# Side-chain changes in a minibinder against an oyster C-type lectin domain

The binder covered a surface of the C-type lectin domain family 17, member A-like protein from Ostreidae, where a helix bearing charged and hydrophobic side chains lay among several loops. Any gain, loss or retention of binding was assessed by computation, and the structures too were modelled rather than measured.

Target sequence: MFSGTSEVDAYGDYRQYFIVVNKLFSVDFIARANLLCSGNNSGYIFDAAAPICYKINTIPRTKSEAIDFCQESGGHLLRIKTDKKQKFVEVLPLEETDSIQKYRIDGENIDEEWKFSNGERITRFYWYPGEPNGHYNSIGLRVEHGGKWDDVKNNNEHGCICEKEIE

Starting 79-residue binder: NDEELNEVVEEILEYVKENSGKKYKRIRLPEDSEEIKSLSAEDFFKVAEKLEERAKNNKYKDDIEKAAYLLERQALESL

Predicted starting complex, target first:
Amino acid sequence: MFSGTSEVDAYGDYRQYFIVVNKLFSVDFIARANLLCSGNNSGYIFDAAAPICYKINTIPRTKSEAIDFCQESGGHLLRIKTDKKQKFVEVLPLEETDSIQKYRIDGENIDEEWKFSNGERITRFYWYPGEPNGHYNSIGLRVEHGGKWDDVKNNNEHGCICEKEIE
Amino acid sequence: NDEELNEVVEEILEYVKENSGKKYKRIRLPEDSEEIKSLSAEDFFKVAEKLEERAKNNKYKDDIEKAAYLLERQALESL
């Protein structure tokens, strides 16, 4: 990649191979993604490791208000489909305040099946142990539980995390 | 060299052990480690890979994987 970057050895470092093979594409992708992500003062931030273009909101909103908030900036509520995205939210510095203990992400239980708002069925879950326990139909990341999932009511007011597609 | 990287791995594992499970305490990298500060991007990836291997069947698996994520992010941001 840069001066001093090693070549991927034949055996074991698929991750380093990807970086080396995509040397120019990885740098160009990161630069382009960052520009697309944060453009027009949208408030979105790029995390290259996920990768993800995201925005955190700390003004309490209901589920429908949070959806509208994300749509107004060209995004949607965060969709966590992979271990990597779950680790992203668990290292994210989510603030807890008197009015914010949870952050909404995408997901709704409809007829005992959890789905993202695009209709896709959710197949990987990151519930905090013992959750879901309230029989509520939405998902929030609980700050006290390190960003693991809790079920939450649609009409409760929480923070939220938006995601914008990079393309 | 591998010995230096293994020392960094042990430093991070000890940090994770000391900080795992604490309420409101998120896992992060030790900010005062000169050994971590001296790593190249390549070395950050190697340490992250070693941490992911050490996380398997480890009591602190979840928090070790968070530390590996942070190293990977730091490596990518330095490109």

The binder's fourth helix supplied most contacts, with its Tyr69 lying among target Ala49, Ala50, Phe88 and Val91. The binder loop containing positions 23 to 27 reached target Pro93, Glu96 and Glu144. All mutations were in the binder, and each candidate was built from and compared with the current lead, initially the starting design.

## 1. Positions 26 and 27

Tyrosine in place of Arg26 and phenylalanine in place of Ile27 were predicted to strengthen binding. Arg26 had touched target Pro93, whereas tyrosine also reached Leu92; Phe27 only grazed target Glu90. The binder shifted, bringing its Leu76 against target Phe25 and separating its Lys23 and Tyr24 from their bonding partners, Glu144 and Glu96. Added hydrophobic contact may have outweighed those losses. This candidate became the current lead.

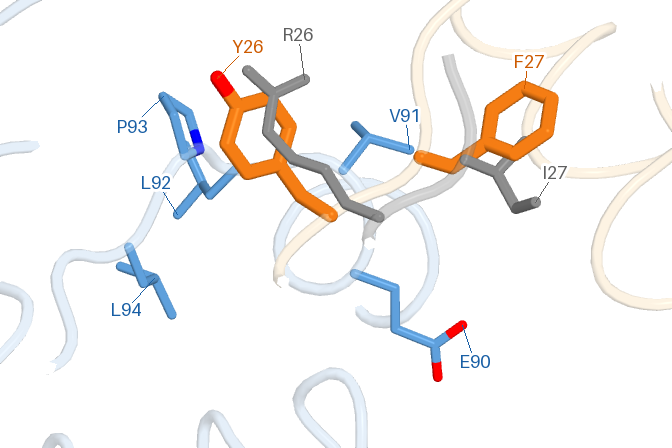
Tyrosine in place of Arg26 and phenylalanine in place of Ile27 near target Glu90 to Leu94, with old side chains gray, new ones orange and target residues blue. These views use one predicted model apiece and draw its polar contacts as dashes; the text counts only contacts that most of the models share.

## 2. Positions 25 and 73

Predicted affinity decreased with tyrosine in place of both Lys25 and Arg73. In the loop, Tyr25 kept the contact with target Val143 and added Glu96. In the fourth helix, Tyr73 still touched target Asp47 and Ala49 but could not replace arginine's salt bridge to Asp47, a plausible cost. Binder Leu76 also left target Phe25.

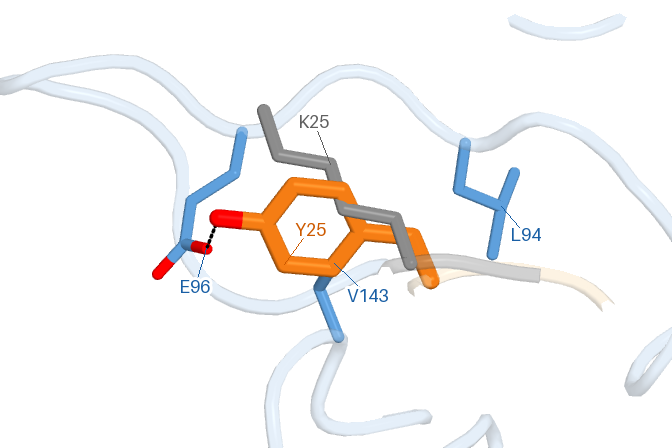
Tyrosine in place of Lys25, with target Leu94, Glu96 and Val143.

## 3. Positions 70 and 73

Aspartate in place of Leu70 and lysine in place of Arg73 were strongly disfavored by the calculation. The binder could not be placed reliably, leaving the new contacts unknown. Leu70 had rested on target Val91, a hydrophobic partner poorly suited to a carboxylate, although the shorter lysine may also have contributed.

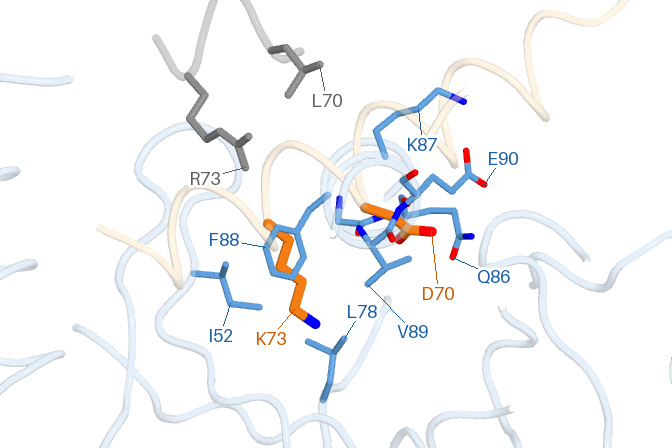
Aspartate in place of Leu70 and lysine in place of Arg73, laid onto the lead's pose near target Lys85 to Glu90.

## 4. Positions 25 and 70

Phenylalanine in place of Lys25, with isoleucine in place of Leu70, was predicted to impair binding. Ile70 preserved the contact with target Val91, but Phe25 lost lysine's contact with Val143. That loss, or isoleucine's lower helix propensity, may have outweighed a new salt bridge from binder Lys23 to target Glu96.

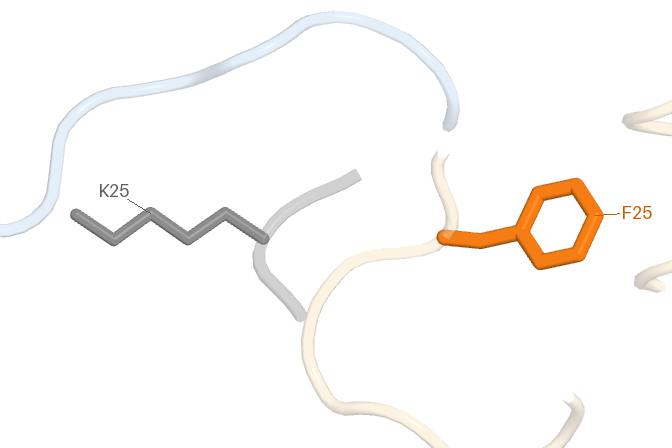
Phenylalanine in place of Lys25, with the old binder laid onto the new pose and no target residue close enough to draw.

## 5. Positions 76 and 79

Predicted affinity increased with tyrosine in place of Leu76 and methionine in place of Leu79. Late in the fourth helix, Tyr76 retained leucine's contacts with target Phe25, Ala48 and Ala49 and added Ile30. The terminal Met79 settled against target Val27, which leucine had only brushed. Both side chains probably covered this hydrophobic patch more fully, and both were carried forward.

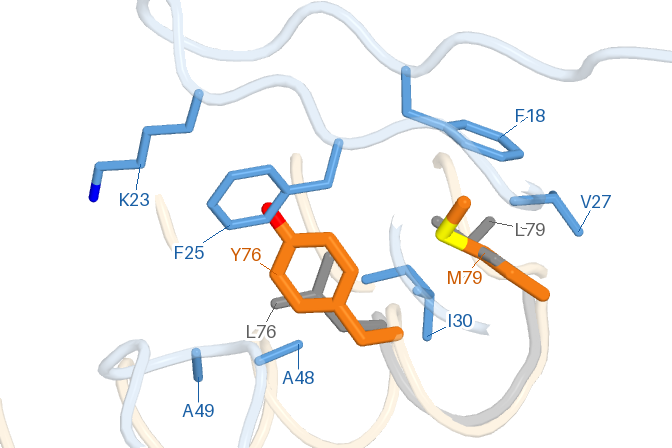
Tyrosine in place of Leu76 and methionine in place of Leu79, with target Phe25, Val27, Ile30, Ala48 and Ala49.

## 6. Positions 26 and 41

Histidine in place of Tyr26 and isoleucine in place of Ala41 were predicted to be harmless. His26 kept target Leu92 and Pro93, exchanged Val91 for Leu94 and hydrogen-bonded to the Leu92 backbone, apparently an even trade. Position 41, in the third helix, made no lasting contact either way. The current lead was retained.

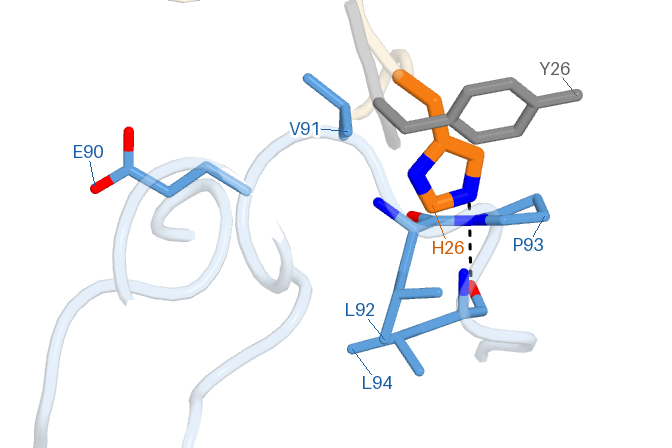
Histidine in place of Tyr26 beside target Glu90 to Leu94.

## 7. Positions 23 and 70

Glutamine in place of both Lys23 and Leu70 was predicted to weaken binding. Neither residue at position 23 engaged the target steadily. Gln70 still touched target Val91, but its polar amide probably suited that surface less well than leucine. Binder Glu72 also lost contact with target Ala49.

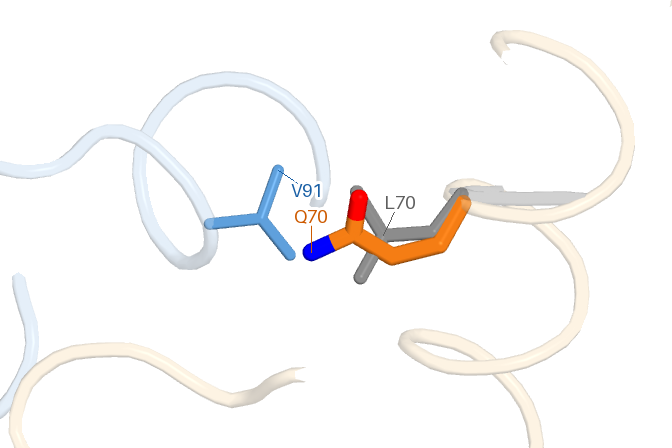
Glutamine in place of Leu70 beside target Val91.

## 8. Positions 45 and 79

The calculation disfavored isoleucine in place of Phe45 combined with glutamine in place of Met79. In the third helix, Ile45 touched target Leu24 instead of Phe18 and Val20. Gln79 merely skimmed target Val27, where methionine had sat firmly. Reduced hydrophobic contact at either position could explain the result.

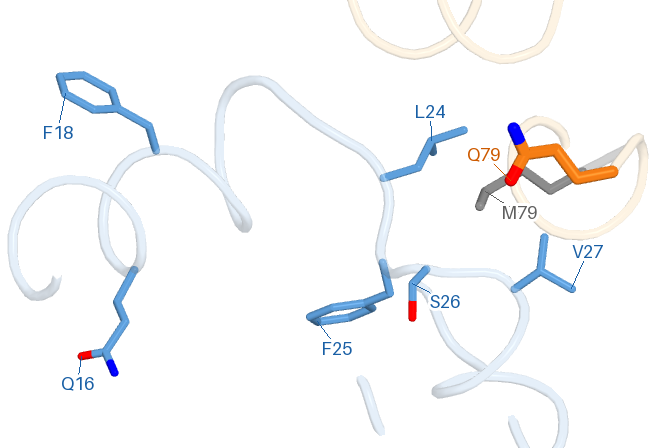
Glutamine in place of Met79 near target Leu24, Phe25 and Val27.

## 9. Positions 27 and 52

Glutamate in place of Phe27 and threonine in place of Glu52 were predicted to be very harmful. Phe27's faint contacts with target Glu90 and Val91 disappeared, while position 52, in the third helix, remained without a steady partner. The binder moved, losing contacts with target Val143, Lys87 and Ala49. Repulsion from Glu90 was possible, but the contacts did not explain so large an effect.

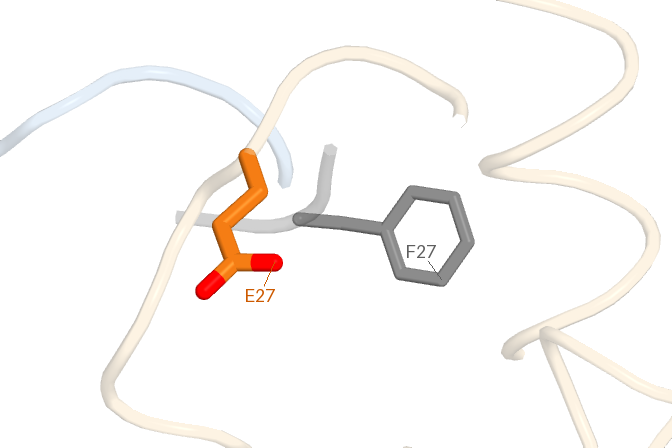
Glutamate in place of Phe27, with the old binder laid onto the new pose and no target residue close enough to draw.

## 10. Positions 69 and 76

Predicted affinity decreased sharply with methionine in place of Tyr69 and glutamate in place of Tyr76. Met69 kept most neighbors but lost tyrosine's hydrogen bonds to target Asp47 and the Ala50 backbone. Glu76 gained hydrogen bonds to the backbone of target Ala48 and Ala49, but left Phe25 and Ile30 and brought negative charge near Asp47. Either mutation could have driven the accompanying change in pose.

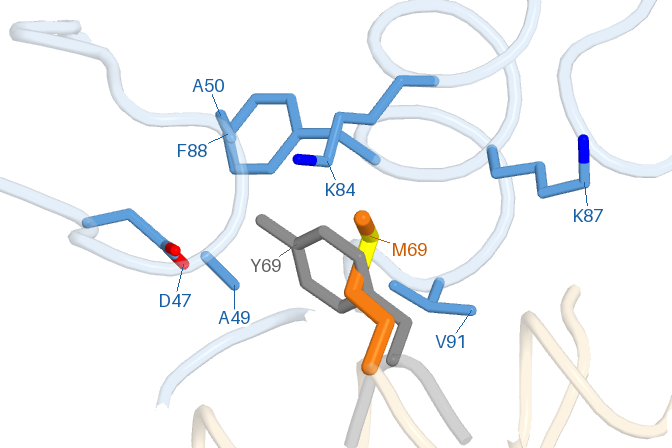
Methionine in place of Tyr69, with target Asp47, Ala49, Ala50, Phe88 and Val91.

## 11. Positions 49 and 72

Alanine in place of both Glu49 and Glu72 was predicted to impair binding severely, and no dependable pose emerged. Glu49, in the third helix, had scarcely reached target Val20. Glu72 had touched target Ala49 and formed a salt bridge with Lys84, making it the likelier loss.

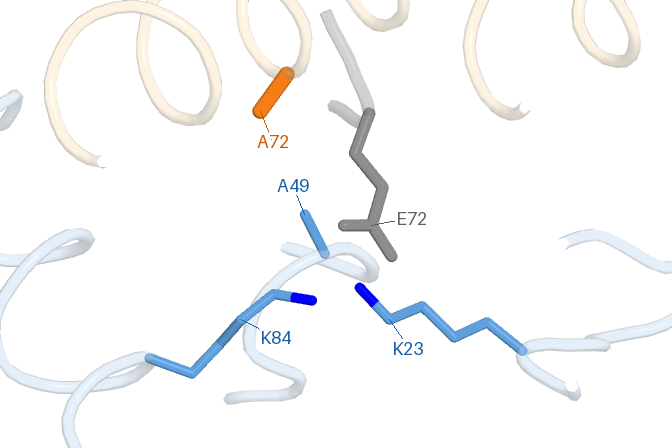
Alanine in place of Glu72, laid onto the lead's pose near target Lys23, Ala49 and Lys84.

## 12. Positions 72 and 73

Aspartate in place of Glu72 and asparagine in place of Arg73 were predicted to be harmful. Asp72 kept the salt bridge to target Lys84 and added one to target Lys23, but left Ala49. Asn73 offered target Asp47 a neutral hydrogen bond instead of a salt bridge. Both shorter residues also favor helices less, another possible cost.

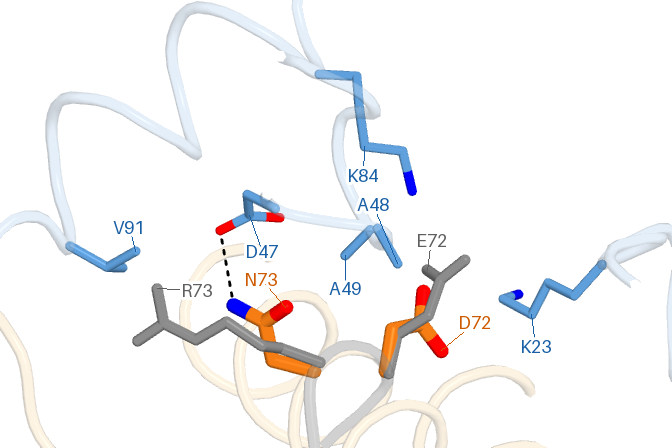
Aspartate in place of Glu72 and asparagine in place of Arg73, with target Lys23, Asp47, Ala49 and Lys84.

## 13. Positions 27 and 69

Tyrosine in place of Phe27 and histidine in place of Tyr69 were predicted to weaken binding greatly. Position 27 kept its marginal contacts. The smaller His69 retained target Ala49, Ala50 and Phe88 but lost Lys84, Lys87, Val91 and both hydrogen bonds. Like methionine, it apparently could not reproduce the reach of tyrosine's hydroxyl.

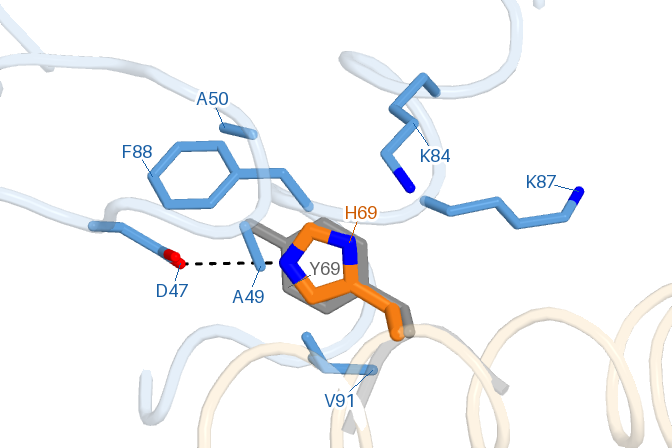
Histidine in place of Tyr69 among target Asp47, Ala50, Lys84, Phe88 and Val91.

## 14. Positions 66 and 76

Predicted affinity was essentially unchanged with leucine in place of Lys66 and arginine in place of Tyr76. In the fourth helix, Leu66 kept contacts with target Lys87, Glu90 and Val91 without the Glu90 salt bridge. In the shifted pose, Arg76 touched target Ile30 and Ala48 but not Phe25 or Ala49. Its long aliphatic stem may have partly replaced the ring. The current lead stood.

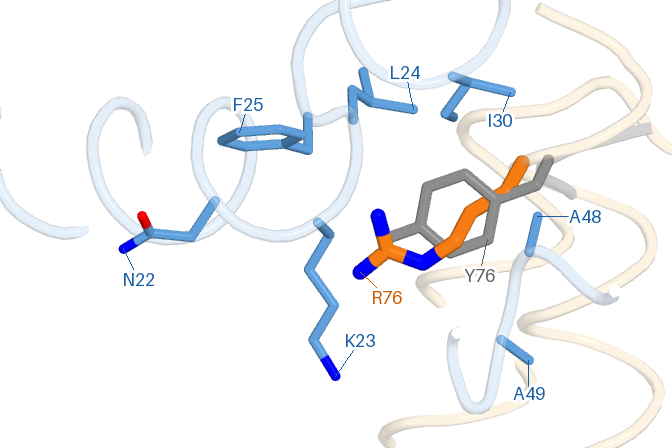
Arginine in place of Tyr76 near target Phe25, Ile30, Ala48 and Ala49.

## 15. Positions 23, 26, 60 and 75

Glutamate in place of Lys23, arginine in place of Tyr26, aspartate in place of Tyr60 and glycine in place of Ala75 were together predicted to improve binding. Unlike lysine, Glu23 touched and hydrogen-bonded to target Tyr128. The restored Arg26 matched tyrosine's contacts with target Val91, Leu92 and Pro93, while positions 60 and 75 had no steady partners. Binder Tyr24 gained a backbone hydrogen bond with target Gly146, and binder Phe27 settled on Val91. A better-seated loop was a plausible cause, though no mutation was isolated. All four entered the current lead.

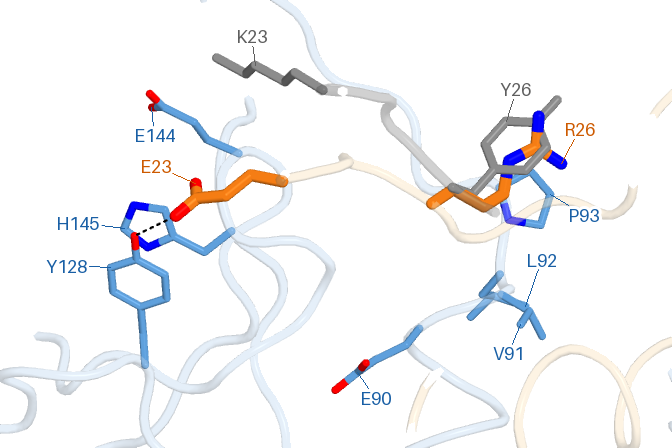
Glutamate in place of Lys23 and arginine in place of Tyr26, with target Val91, Leu92, Pro93 and Tyr128.

## 16. Positions 65 and 73

The calculation strongly disfavored aspartate in place of Glu65 with asparagine in place of Arg73, and the binder's placement was uncertain. The original helix residues had formed salt bridges with target Lys87 and Asp47, respectively. Shortening one and neutralizing the other may have undermined both.

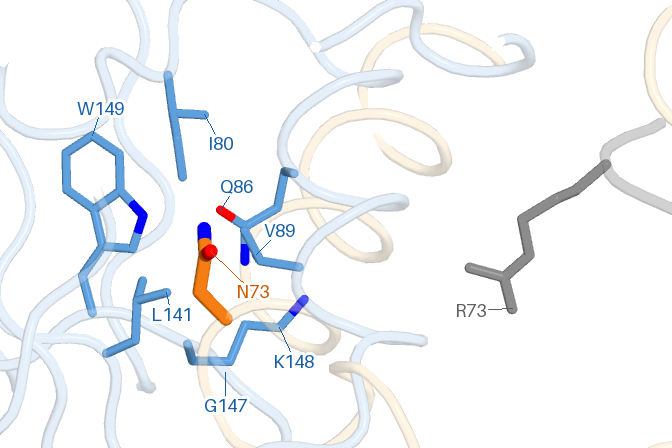
Asparagine in place of Arg73, laid onto the lead's pose near target Gln86, Val89, Lys148 and Trp149.

## The resulting design

Candidate 15 was the best overall, with a confidently modelled interface and far stronger predicted binding than the start.

Final sequence: NDEELNEVVEEILEYVKENSGKEYKRFRLPEDSEEIKSLSAEDFFKVAEKLEERAKNNKDKDDIEKAAYLLERQGYESM

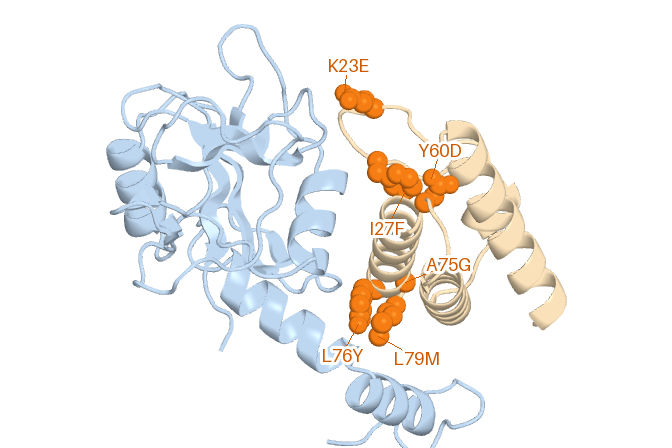
The final complex, with the target pale blue, the binder pale orange and side chains that differ from the start as orange spheres.

## What the predictions favored

The fourth helix carried the interface. The predictions favored tyrosine at binder position 69, filling the site beside target Phe88 and Val91 while hydrogen-bonding to Asp47 and Ala50. Around it, they favored Leu70 against target Val91 and long charged side chains: Glu65, Glu72 and Arg73 opposite target Lys87, Lys84 and Asp47. Binder Tyr76 and Met79 suited the target's Phe25, Val27 and Ile30 patch.

In the binder loop, the favored combination placed Glu23 at target Tyr128, Lys25 at Glu96 and Val143, and Phe27 at Val91. Position 26 accepted arginine, tyrosine or histidine, and the Lys66 salt bridge appeared dispensable.

The predictions argued against replacing Tyr69 or Arg73, shortening the helix's salt-bridging side chains, and introducing acids at 27, 70 or 76, aromatics at 25, or glutamine at 70 or 79. Because every candidate combined mutations, these single-position preferences remained inferences.